Mutating a minibinder against a DUF2277 domain-containing protein

The target is a DUF2277 domain-containing protein from Actinomycetota: MGSMCRNITELRGLEPAATAEEIEAAARQYVRKVSGITRPTGDNVDVFESAVAEVTATTTRLLAGLAPRRQPPKTVPPLRRPEVRARMAAR

The starting binder is an 86-residue minibinder: PSPKEYDQMIKATKAELKAQLKSHKREVKKLERKLKRLQKKGKKAPAKAFKNAIAQIKEAMVIITRKAKARVKELKAEKAEVLANQ

Computed backbone of the complex, before any changes:
């Protein structure tokens, strides 16, 4: 259960780009969390799987449509202040 | 960059597009199979969800193709300018 919570991760700008499988894994984790259903059964299966499909597709379109990410200098998150400021100050 | 470096960037752009399209085409085929099963069972609401999902993925494929082609065009124009200044 804990490892499945990590499927919702930043997918924009991955190299190589996020795969359909990675996007679906994030979508499935989202639907599981908001529904409280880990593994749907009976009458819930079709509604659960249709929600996963729609979230996957919407996320896919989002990632396709977003402006290109400036190349982060590293894949590590803090592109933001120390390195950018140091580079700008070195001008 | 050098003309050779522009060629590498163009090749990489095309390769990434091809990989993304292959991944999305596989997903569309999977969704289409699930859609057909739901239609045979008469399950209209889930079927509508899968139709919407397929349409959105196809839109994404159009968008990424357009962006990749625009990027290749930009790189070719930049390469041509470098060659003209040699």
């Amino acid at each position: 259960m804990g490892s499945m919570c990590r499927n919702i991760t930043e997918l924009r700008g991955l190299e190589p780009a996020a795969t359909a499988e990675e996007i679906e894994a994030a979508a499935r984790q989202y639907v599981r969390k908001v529904s409280g259903i880990t593994r749907p059964t009976g009458d819930n299966v079709d509604v659960f799987e249709s929600a996963v499909a729609e979230v996957t597709a919407t996320t896919t379109r989002l990632l396709a449509g977003l402006a290109p990410r400036r190349q982060p200098p590293k894949t590590v998150p803090p592109l933001r202040r120390p390195e950018v400021r140091a580079r700008m100050a070195a001008r | 960059p050098s003309p050779k470096e522009y060629d590498q960037m163009i090749k990489a752009t095309k390769a990434e597009l091809k990989a993304q399209l292959k991944s999305h085409k596989r997903e569309v085929k999977k969704l289409e199979r699930k859609l057909k099963r739901l239609q045979k069972k008469g399950k209209k609401a889930p079927a509508k969800a899968f139709k919407n999902a397929i349409a959105q993925i196809k839109e994404a494929m159009v968008i990424i193709t357009r962006k990749a082609k625009a990027r290749v065009k930009e790189l070719k124009a930049e390469k041509a300018e470098v060659l003209a200044n040699q």

All structures and binding effects here are predicted from modelled interfaces, and none is measured.

Is Ala53→Leu, in the binder's second helix, something I'd regret ordering?

Prediction: Probably; binding is far worse than for the starting design, which serves as the baseline until a mutant improves on it. The binder's Ala53 rests against the target's own Ala53, and with leucine no reliable bound arrangement emerges. The helices probably sit too close here to admit a larger side chain.

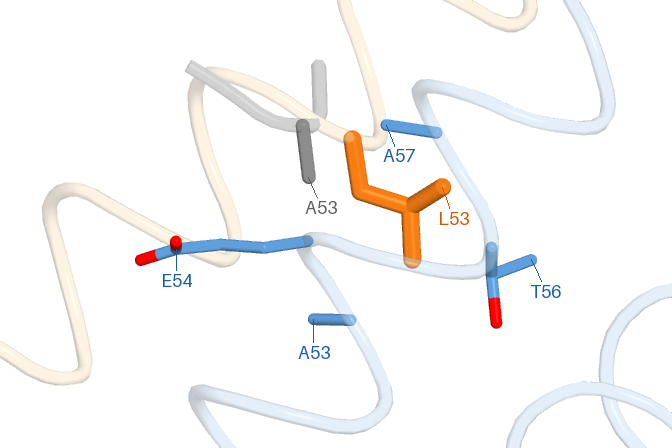
Binder Ala53→Leu, with the old side chain in gray, the new one in orange, and target Ala53, Glu54, Thr56 and Ala57 in blue. Only one of the repeated predictions is pictured each time, with dashes for its possible hydrogen bonds; the discussion ignores those that don't recur across predictions.

Could you say whether Pro46→Arg, early in the second helix, is a favourable change?

Prediction: Neutral, so the baseline stays. Proline lies against target Asp46. Arginine keeps that contact and reaches target Val47, while binder Ala49 loses touch with target Ser50. The new positive charge forms no salt bridge with the aspartate, and the gain and loss may simply cancel.

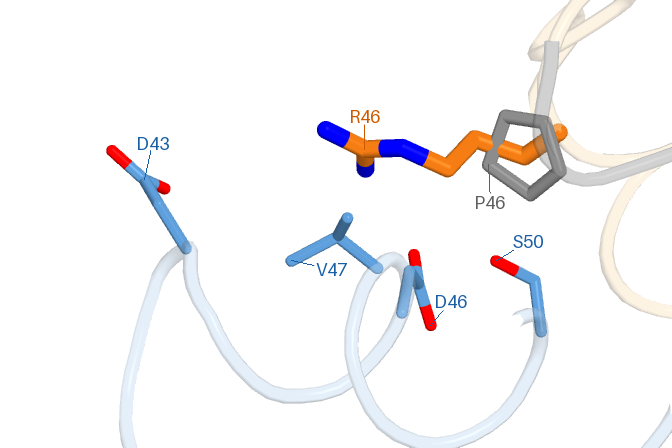
Binder Pro46→Arg beside target Asp43, Asp46, Val47 and Ser50.

Following Glu16→His in the first helix, how does the binder compare with the baseline?

Prediction: It binds comparably, and the mutation is not kept. Glutamate hydrogen-bonds to the backbone of target Ala17, whereas histidine only grazes target Glu15. That bond to a target loop appears to contribute little.

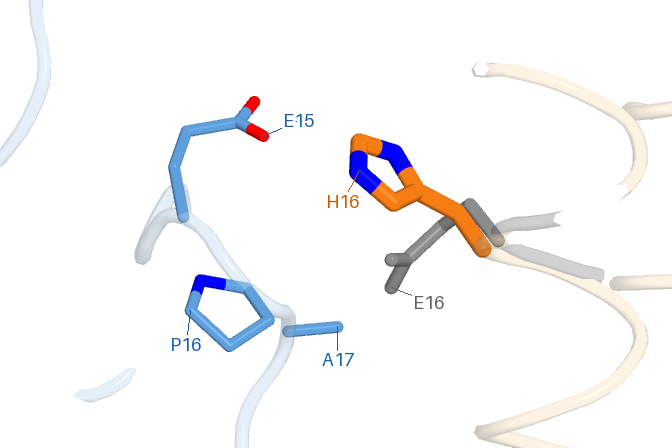
Binder Glu16→His beside target Glu15, Pro16 and Ala17.

What happens to binding if we go with Val72→Ile in the second helix?

Prediction: Nothing much, and valine stays. Neither residue makes a lasting contact with the target, so the extra carbon of isoleucine presumably has nothing to offer the interface.

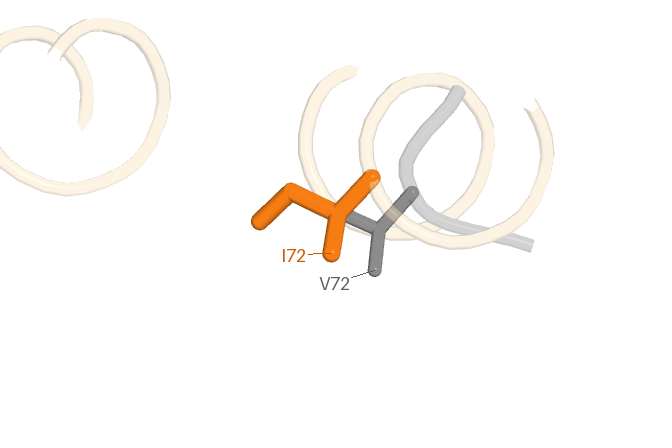
Binder Val72→Ile, with no target residue near enough to be drawn.

How do Glu27→Asn in the first helix and Lys67→Tyr in the second change affinity?

Prediction: They probably leave it unchanged, and the baseline stands. Binder Glu27 touches target Ala20 but sits near the like charge of target Glu24. Neutral asparagine only brushes these residues and target Thr56, while binder His24 gains contact with target Ala20. Binder Lys67 hydrogen-bonds to the backbone of target Ala64, Gly65 and Leu66, all of which tyrosine gives up. Relief of repulsion could offset the lost bonds, but the pair cannot separate those effects.

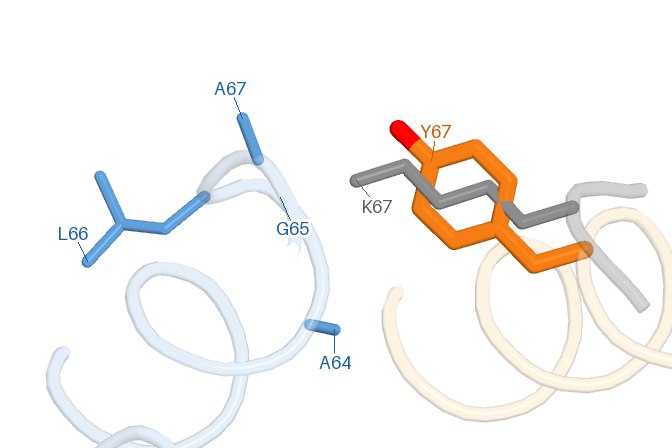
Binder Lys67→Tyr beside target Ala64, Gly65, Leu66 and Ala67.

Binding-wise, would I be glad or sorry to order Gln56→His with Glu59→Asp, both in the second helix?

Prediction: Probably sorry; binding gets far worse, and the pair is dropped. Binder Gln56 lies on target Ala57 and hydrogen-bonds to target Thr58, while binder Glu59 forms a salt bridge with target Arg61. The mutant cannot be placed convincingly on the target. Aspartate may be too short for the bridge, or the histidine ring may fit poorly; either or both could be responsible.

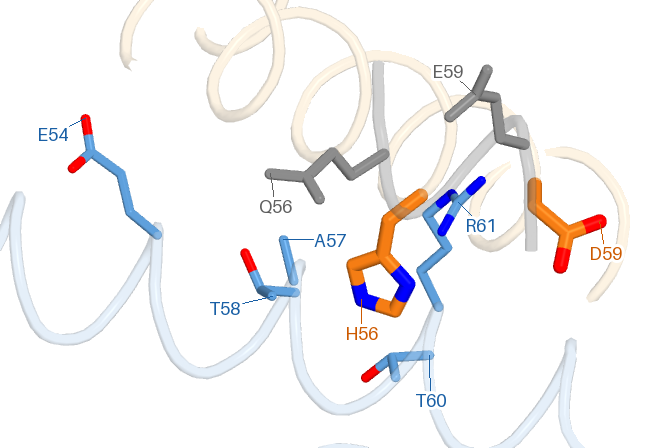
Binder Gln56→His and Glu59→Asp beside target Ala57, Thr58 and Arg61.

Is Ala60→Gln, in the second helix, a favourable change for binding the target?

Prediction: No, strongly unfavourable, so alanine stays. Its methyl group sits against target Thr60, and the glutamine mutant yields no trustworthy model of the complex. A long polar side chain probably lacks room there.

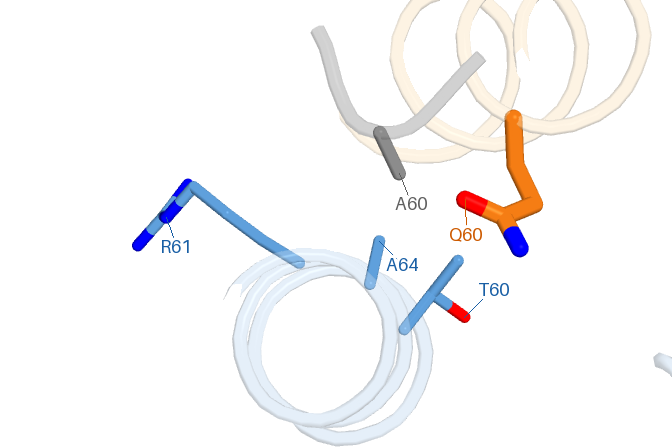
Binder Ala60→Gln beside target Thr60, Arg61 and Ala64.

Following Glu27→Phe in the first helix and Ile63→Ser in the second, how does the binder compare with the baseline?

Prediction: It binds comparably, and neither mutation is kept. Phenylalanine removes the like charge near target Glu24 and spreads over target Ala20, Glu24 and Thr56. Serine swaps isoleucine's nonpolar contact with target Ala64 for a hydrogen bond to its backbone. Meanwhile, binder Gln56 loses its bond to target Thr58, and binder Glu59 no longer lies snugly along target Arg61. These exchanges seem to balance.

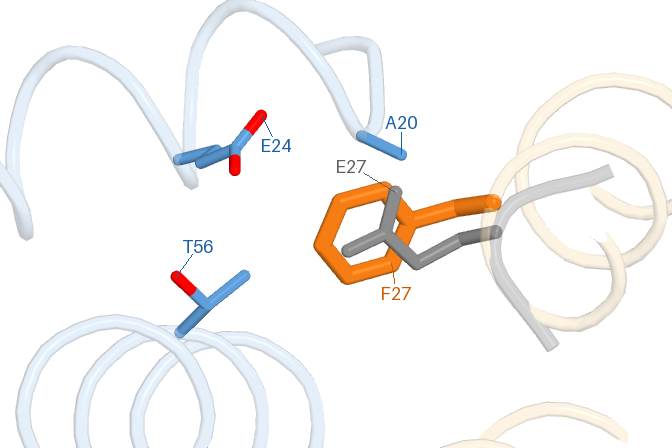
Binder Glu27→Phe beside target Ala20, Glu24 and Thr56.

What happens to binding with Leu31→Tyr in the first helix?

Prediction: It improves, and this mutant becomes the baseline. Leucine scarcely reaches target Ala53. Tyrosine settles against it and also hydrogen-bonds to target Glu24. A ring that spans the gap, tipped with a hydroxyl suited to a carboxylate, plausibly explains the gain, which comes even though binder Gln56 loses its bond to target Thr58.

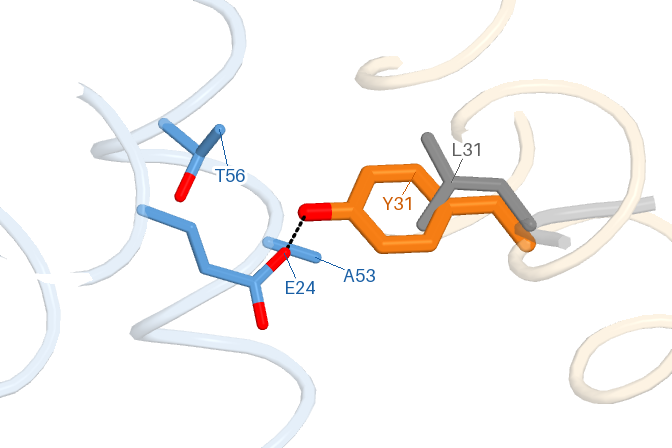
Binder Leu31→Tyr beside target Glu24, Ala53 and Thr56.

How does Gln56→Asn, in the second helix, change affinity for the target?

Prediction: It probably lowers it, so glutamine stays. The shorter amide still touches target Ala57. Farther away, binder His24 meets target Thr60, and binder Glu16 loses its close fit against target Pro16 and Ala17. The binder may shift a little, but the local contacts do not explain the result.

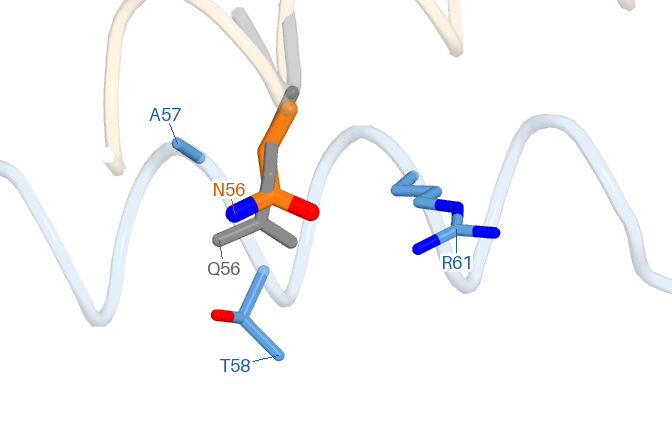
Binder Gln56→Asn beside target Ala57, Thr58 and Arg61.

Would I be glad or sorry to have ordered Ser23→Arg in the first helix?

Prediction: Probably sorry; binding gets worse, and serine is retained. Serine hydrogen-bonds to the backbone of target Ala20, whereas arginine leans on target Thr19. Binder Asn52 gains a hydrogen bond to target Glu54, but binder Tyr31 loses its bond to target Glu24, and binder Glu16 no longer rests on target Ala17. A small hydroxyl seems better suited to approaching this stretch of backbone.

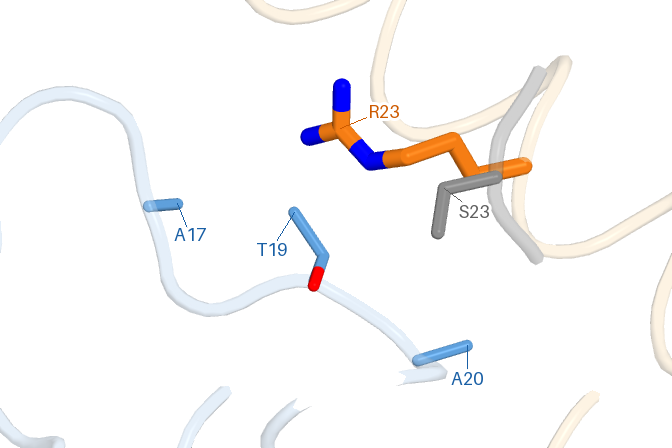
Binder Ser23→Arg beside target Ala17, Thr19 and Ala20.

Could you say whether Gln20→Val in the first helix, with Phe50→Tyr in the second, is favourable?

Prediction: Neither favourable nor harmful, so the baseline is unchanged. Valine only skims target Ala17, where glutamine makes fuller contact. Tyrosine keeps phenylalanine's contacts with target Ser50 and Ala53 but not Glu49. A new salt bridge between binder Arg26 and target Glu21 may make up for these losses.

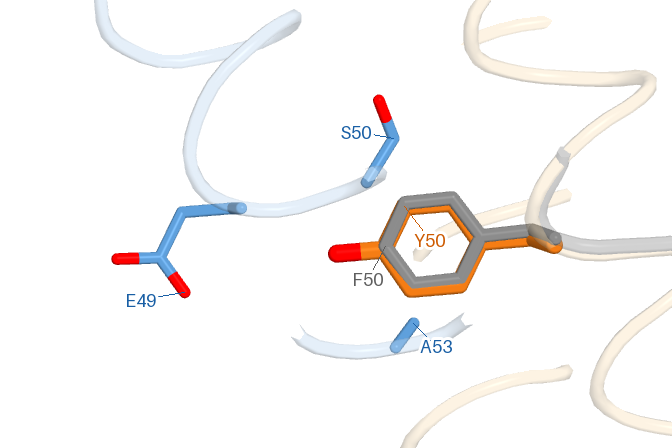
Binder Phe50→Tyr beside target Glu49, Ser50 and Ala53.

Following Leu38→Tyr, late in the first helix, how does the binder compare with the baseline?

Prediction: It binds better, and Tyr38 joins Tyr31 in the new baseline. Leucine touches target Asp46 but offers its carboxylate no polar partner. Tyrosine keeps the contact and adds a hydrogen bond, which likely outweighs binder Phe50 slipping away from target Ser50.

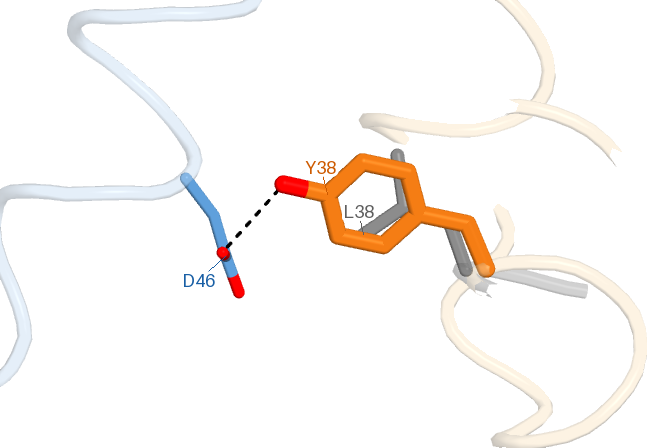
Binder Leu38→Tyr beside target Asp46.

What happens to binding if we go with Tyr38→Ser at that same position?

Prediction: It gets weaker, so tyrosine stays. Serine also has a hydroxyl, but it hardly reaches target Asp46 and the hydrogen bond disappears. Binder Lys41 forms a salt bridge with that aspartate, binder Lys43 moves against it, and binder Phe50 regains target Ser50, apparently without compensating. The reach of the ring seems to matter.

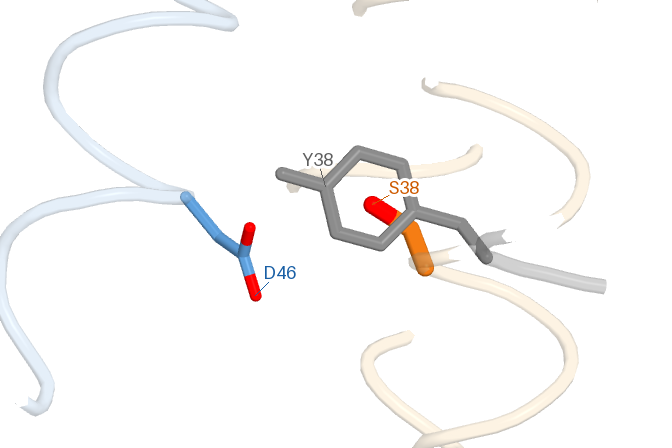
Binder Tyr38→Ser beside target Asp46.

How do Glu27→Asn in the first helix and Pro46→Gln in the second change affinity?

Prediction: They probably raise it, and both enter the baseline. Asparagine stays against target Ala20 without putting a negative charge near target Glu24, and glutamine keeps proline's contact with target Asp46. Binder His24 gains target Ala20, and binder Phe50 replaces binder Ala49 against target Ser50. Reduced repulsion is a plausible reason, as is a change in how the second helix begins, but neither mutation is tested alone.

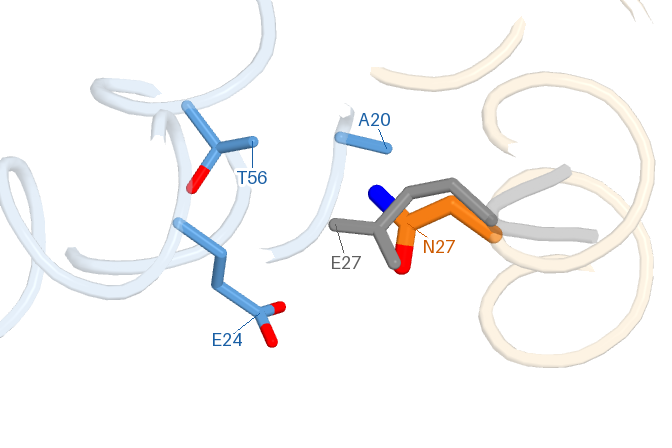
Binder Glu27→Asn beside target Ala20, Glu24 and Thr56.

Is Tyr38→Ala, in the first helix, an order I'd welcome or regret?

Prediction: Probably one to regret; binding gets worse, and the baseline holds. Alanine loses both the hydrogen bond and the close contact with target Asp46. Binder Lys41 forms a salt bridge there, and binder Ser23 and His24 settle against target Ala20 and Thr60 respectively. As with serine, the neighbouring lysine seems unable to stand in for tyrosine.

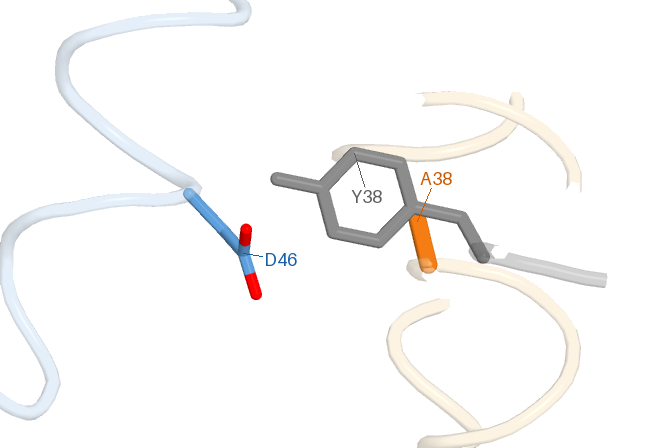
Binder Tyr38→Ala beside target Asp46.

Is Lys43→Tyr in the binder's loop, together with Ala53→Tyr in its second helix, a favourable change?

Prediction: No, very unfavourable, and neither is kept. Binder Lys43 has a salt bridge to target Asp46, whereas Tyr43 finds no stable partner. Binder Tyr53 touches target Ala53, Glu54 and Ala57 and hydrogen-bonds to that glutamate. However, binder Tyr31 loses its bond to target Glu24, and binder Gln46 and Ala49 part from target Asp46 and Glu54. The bulky ring may wedge the helices apart, consistent with leucine at this position, though the missing salt bridge could also contribute.

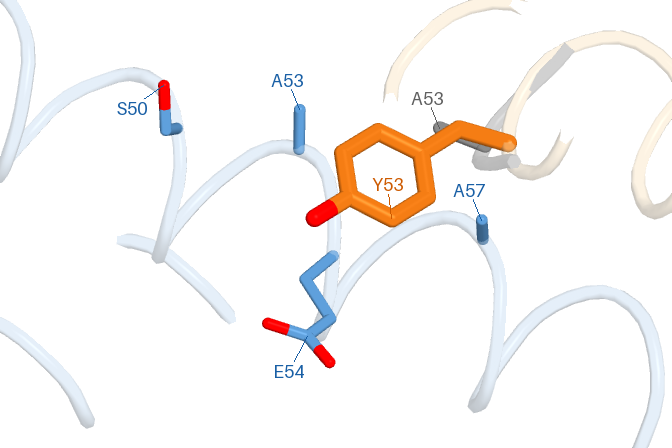
Binder Ala53→Tyr beside target Ser50, Ala53, Glu54 and Ala57.

Following Ala60→Tyr in the second helix, how does the binder compare with the baseline?

Prediction: It binds far worse, so alanine remains. Where alanine fits against target Thr60, tyrosine leaves the binder without a dependable bound position. Glutamine fares similarly despite its different chemistry, which points to size as the likely problem.

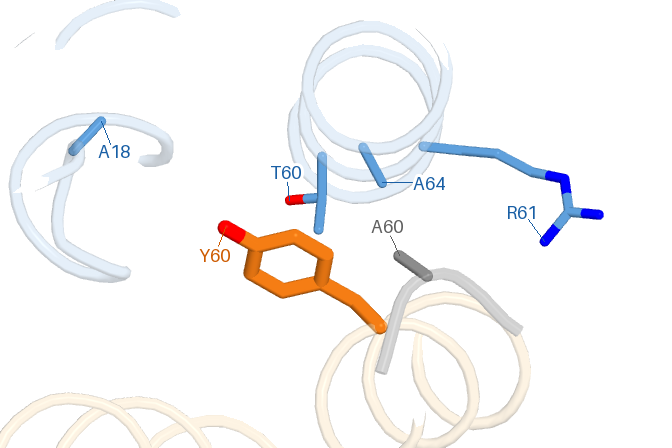
Binder Ala60→Tyr beside target Ala18, Thr60, Arg61 and Ala64.

What happens to binding with Phe50→Trp in the second helix?

Prediction: It gets weaker, and phenylalanine stays. Both rings cover target Glu49, Ser50 and Ala53. With tryptophan, binder Gln46 gains a hydrogen bond to target Ser50, but binder Tyr31 loses its bond to target Glu24. The larger ring may disturb that tyrosine, which also rests on target Ala53.

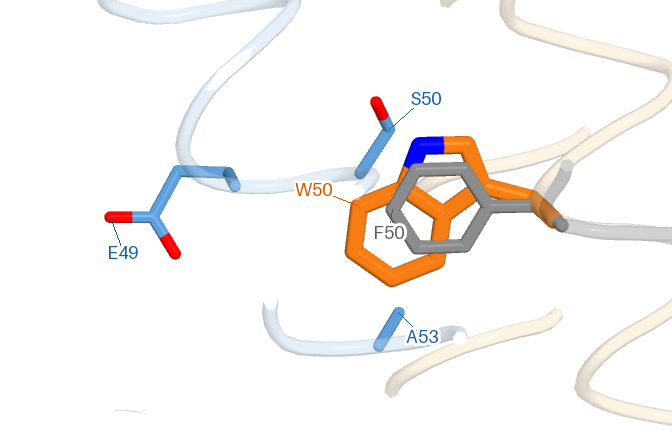
Binder Phe50→Trp beside target Glu49, Ser50 and Ala53.

The best design overall carries Glu27→Asn, Leu31→Tyr, Leu38→Tyr and Pro46→Gln. It is predicted to bind far better than the starting design, and its interface is modelled with confidence.

Its sequence is: PSPKEYDQMIKATKAELKAQLKSHKRNVKKYERKLKRYQKKGKKAQAKAFKNAIAQIKEAMVIITRKAKARVKELKAEKAEVLANQ

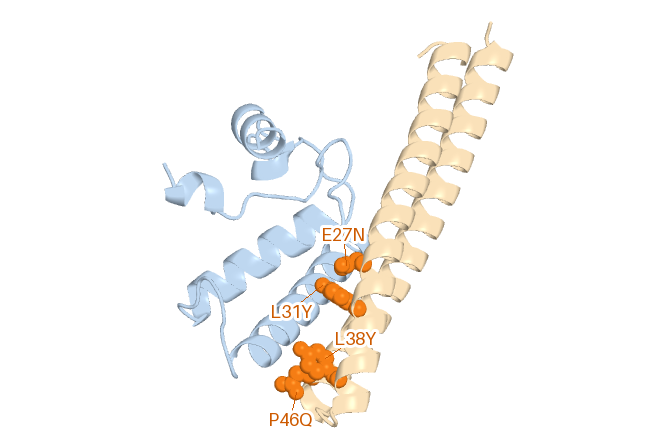
The whole final complex, with the target in pale blue, the binder in pale orange, and side chains that differ from the start as orange spheres.

What does this target want from a binder?

The predictions favour small side chains where the binder's second helix lies along the target, with alanine at binder positions 53 and 60 facing target Ala53 and Thr60. Nearby, they prefer phenylalanine to tryptophan at binder position 50, where tyrosine is tolerated in a paired mutant, and glutamine to asparagine at 56. The best design also retains salt bridges from binder Lys30, Lys43 and Glu59 to target Glu24, Asp46 and Arg61 respectively, although none is tested on its own.

On the binder's first helix, the predictions favour tyrosines at 31 and 38, long enough to touch the target and hydrogen-bond to its Glu24 and Asp46, and a small serine at 23 to meet the backbone of target Ala20. Neutral Asn27 and Gln46 in the binder are favoured as a pair. Binder positions 16 and 72 tolerate the substitutions tried, as do 20, 63 and 67 within paired mutants.

The predictions argue most strongly against bulk at binder positions 53 and 60, and against combining His56 with Asp59. They also disfavour arginine at 23 and a short side chain at 38. Several poorer mutants gain new contacts while losing the bond from binder Tyr31 to target Glu24, so an added contact is best judged alongside whatever it displaces.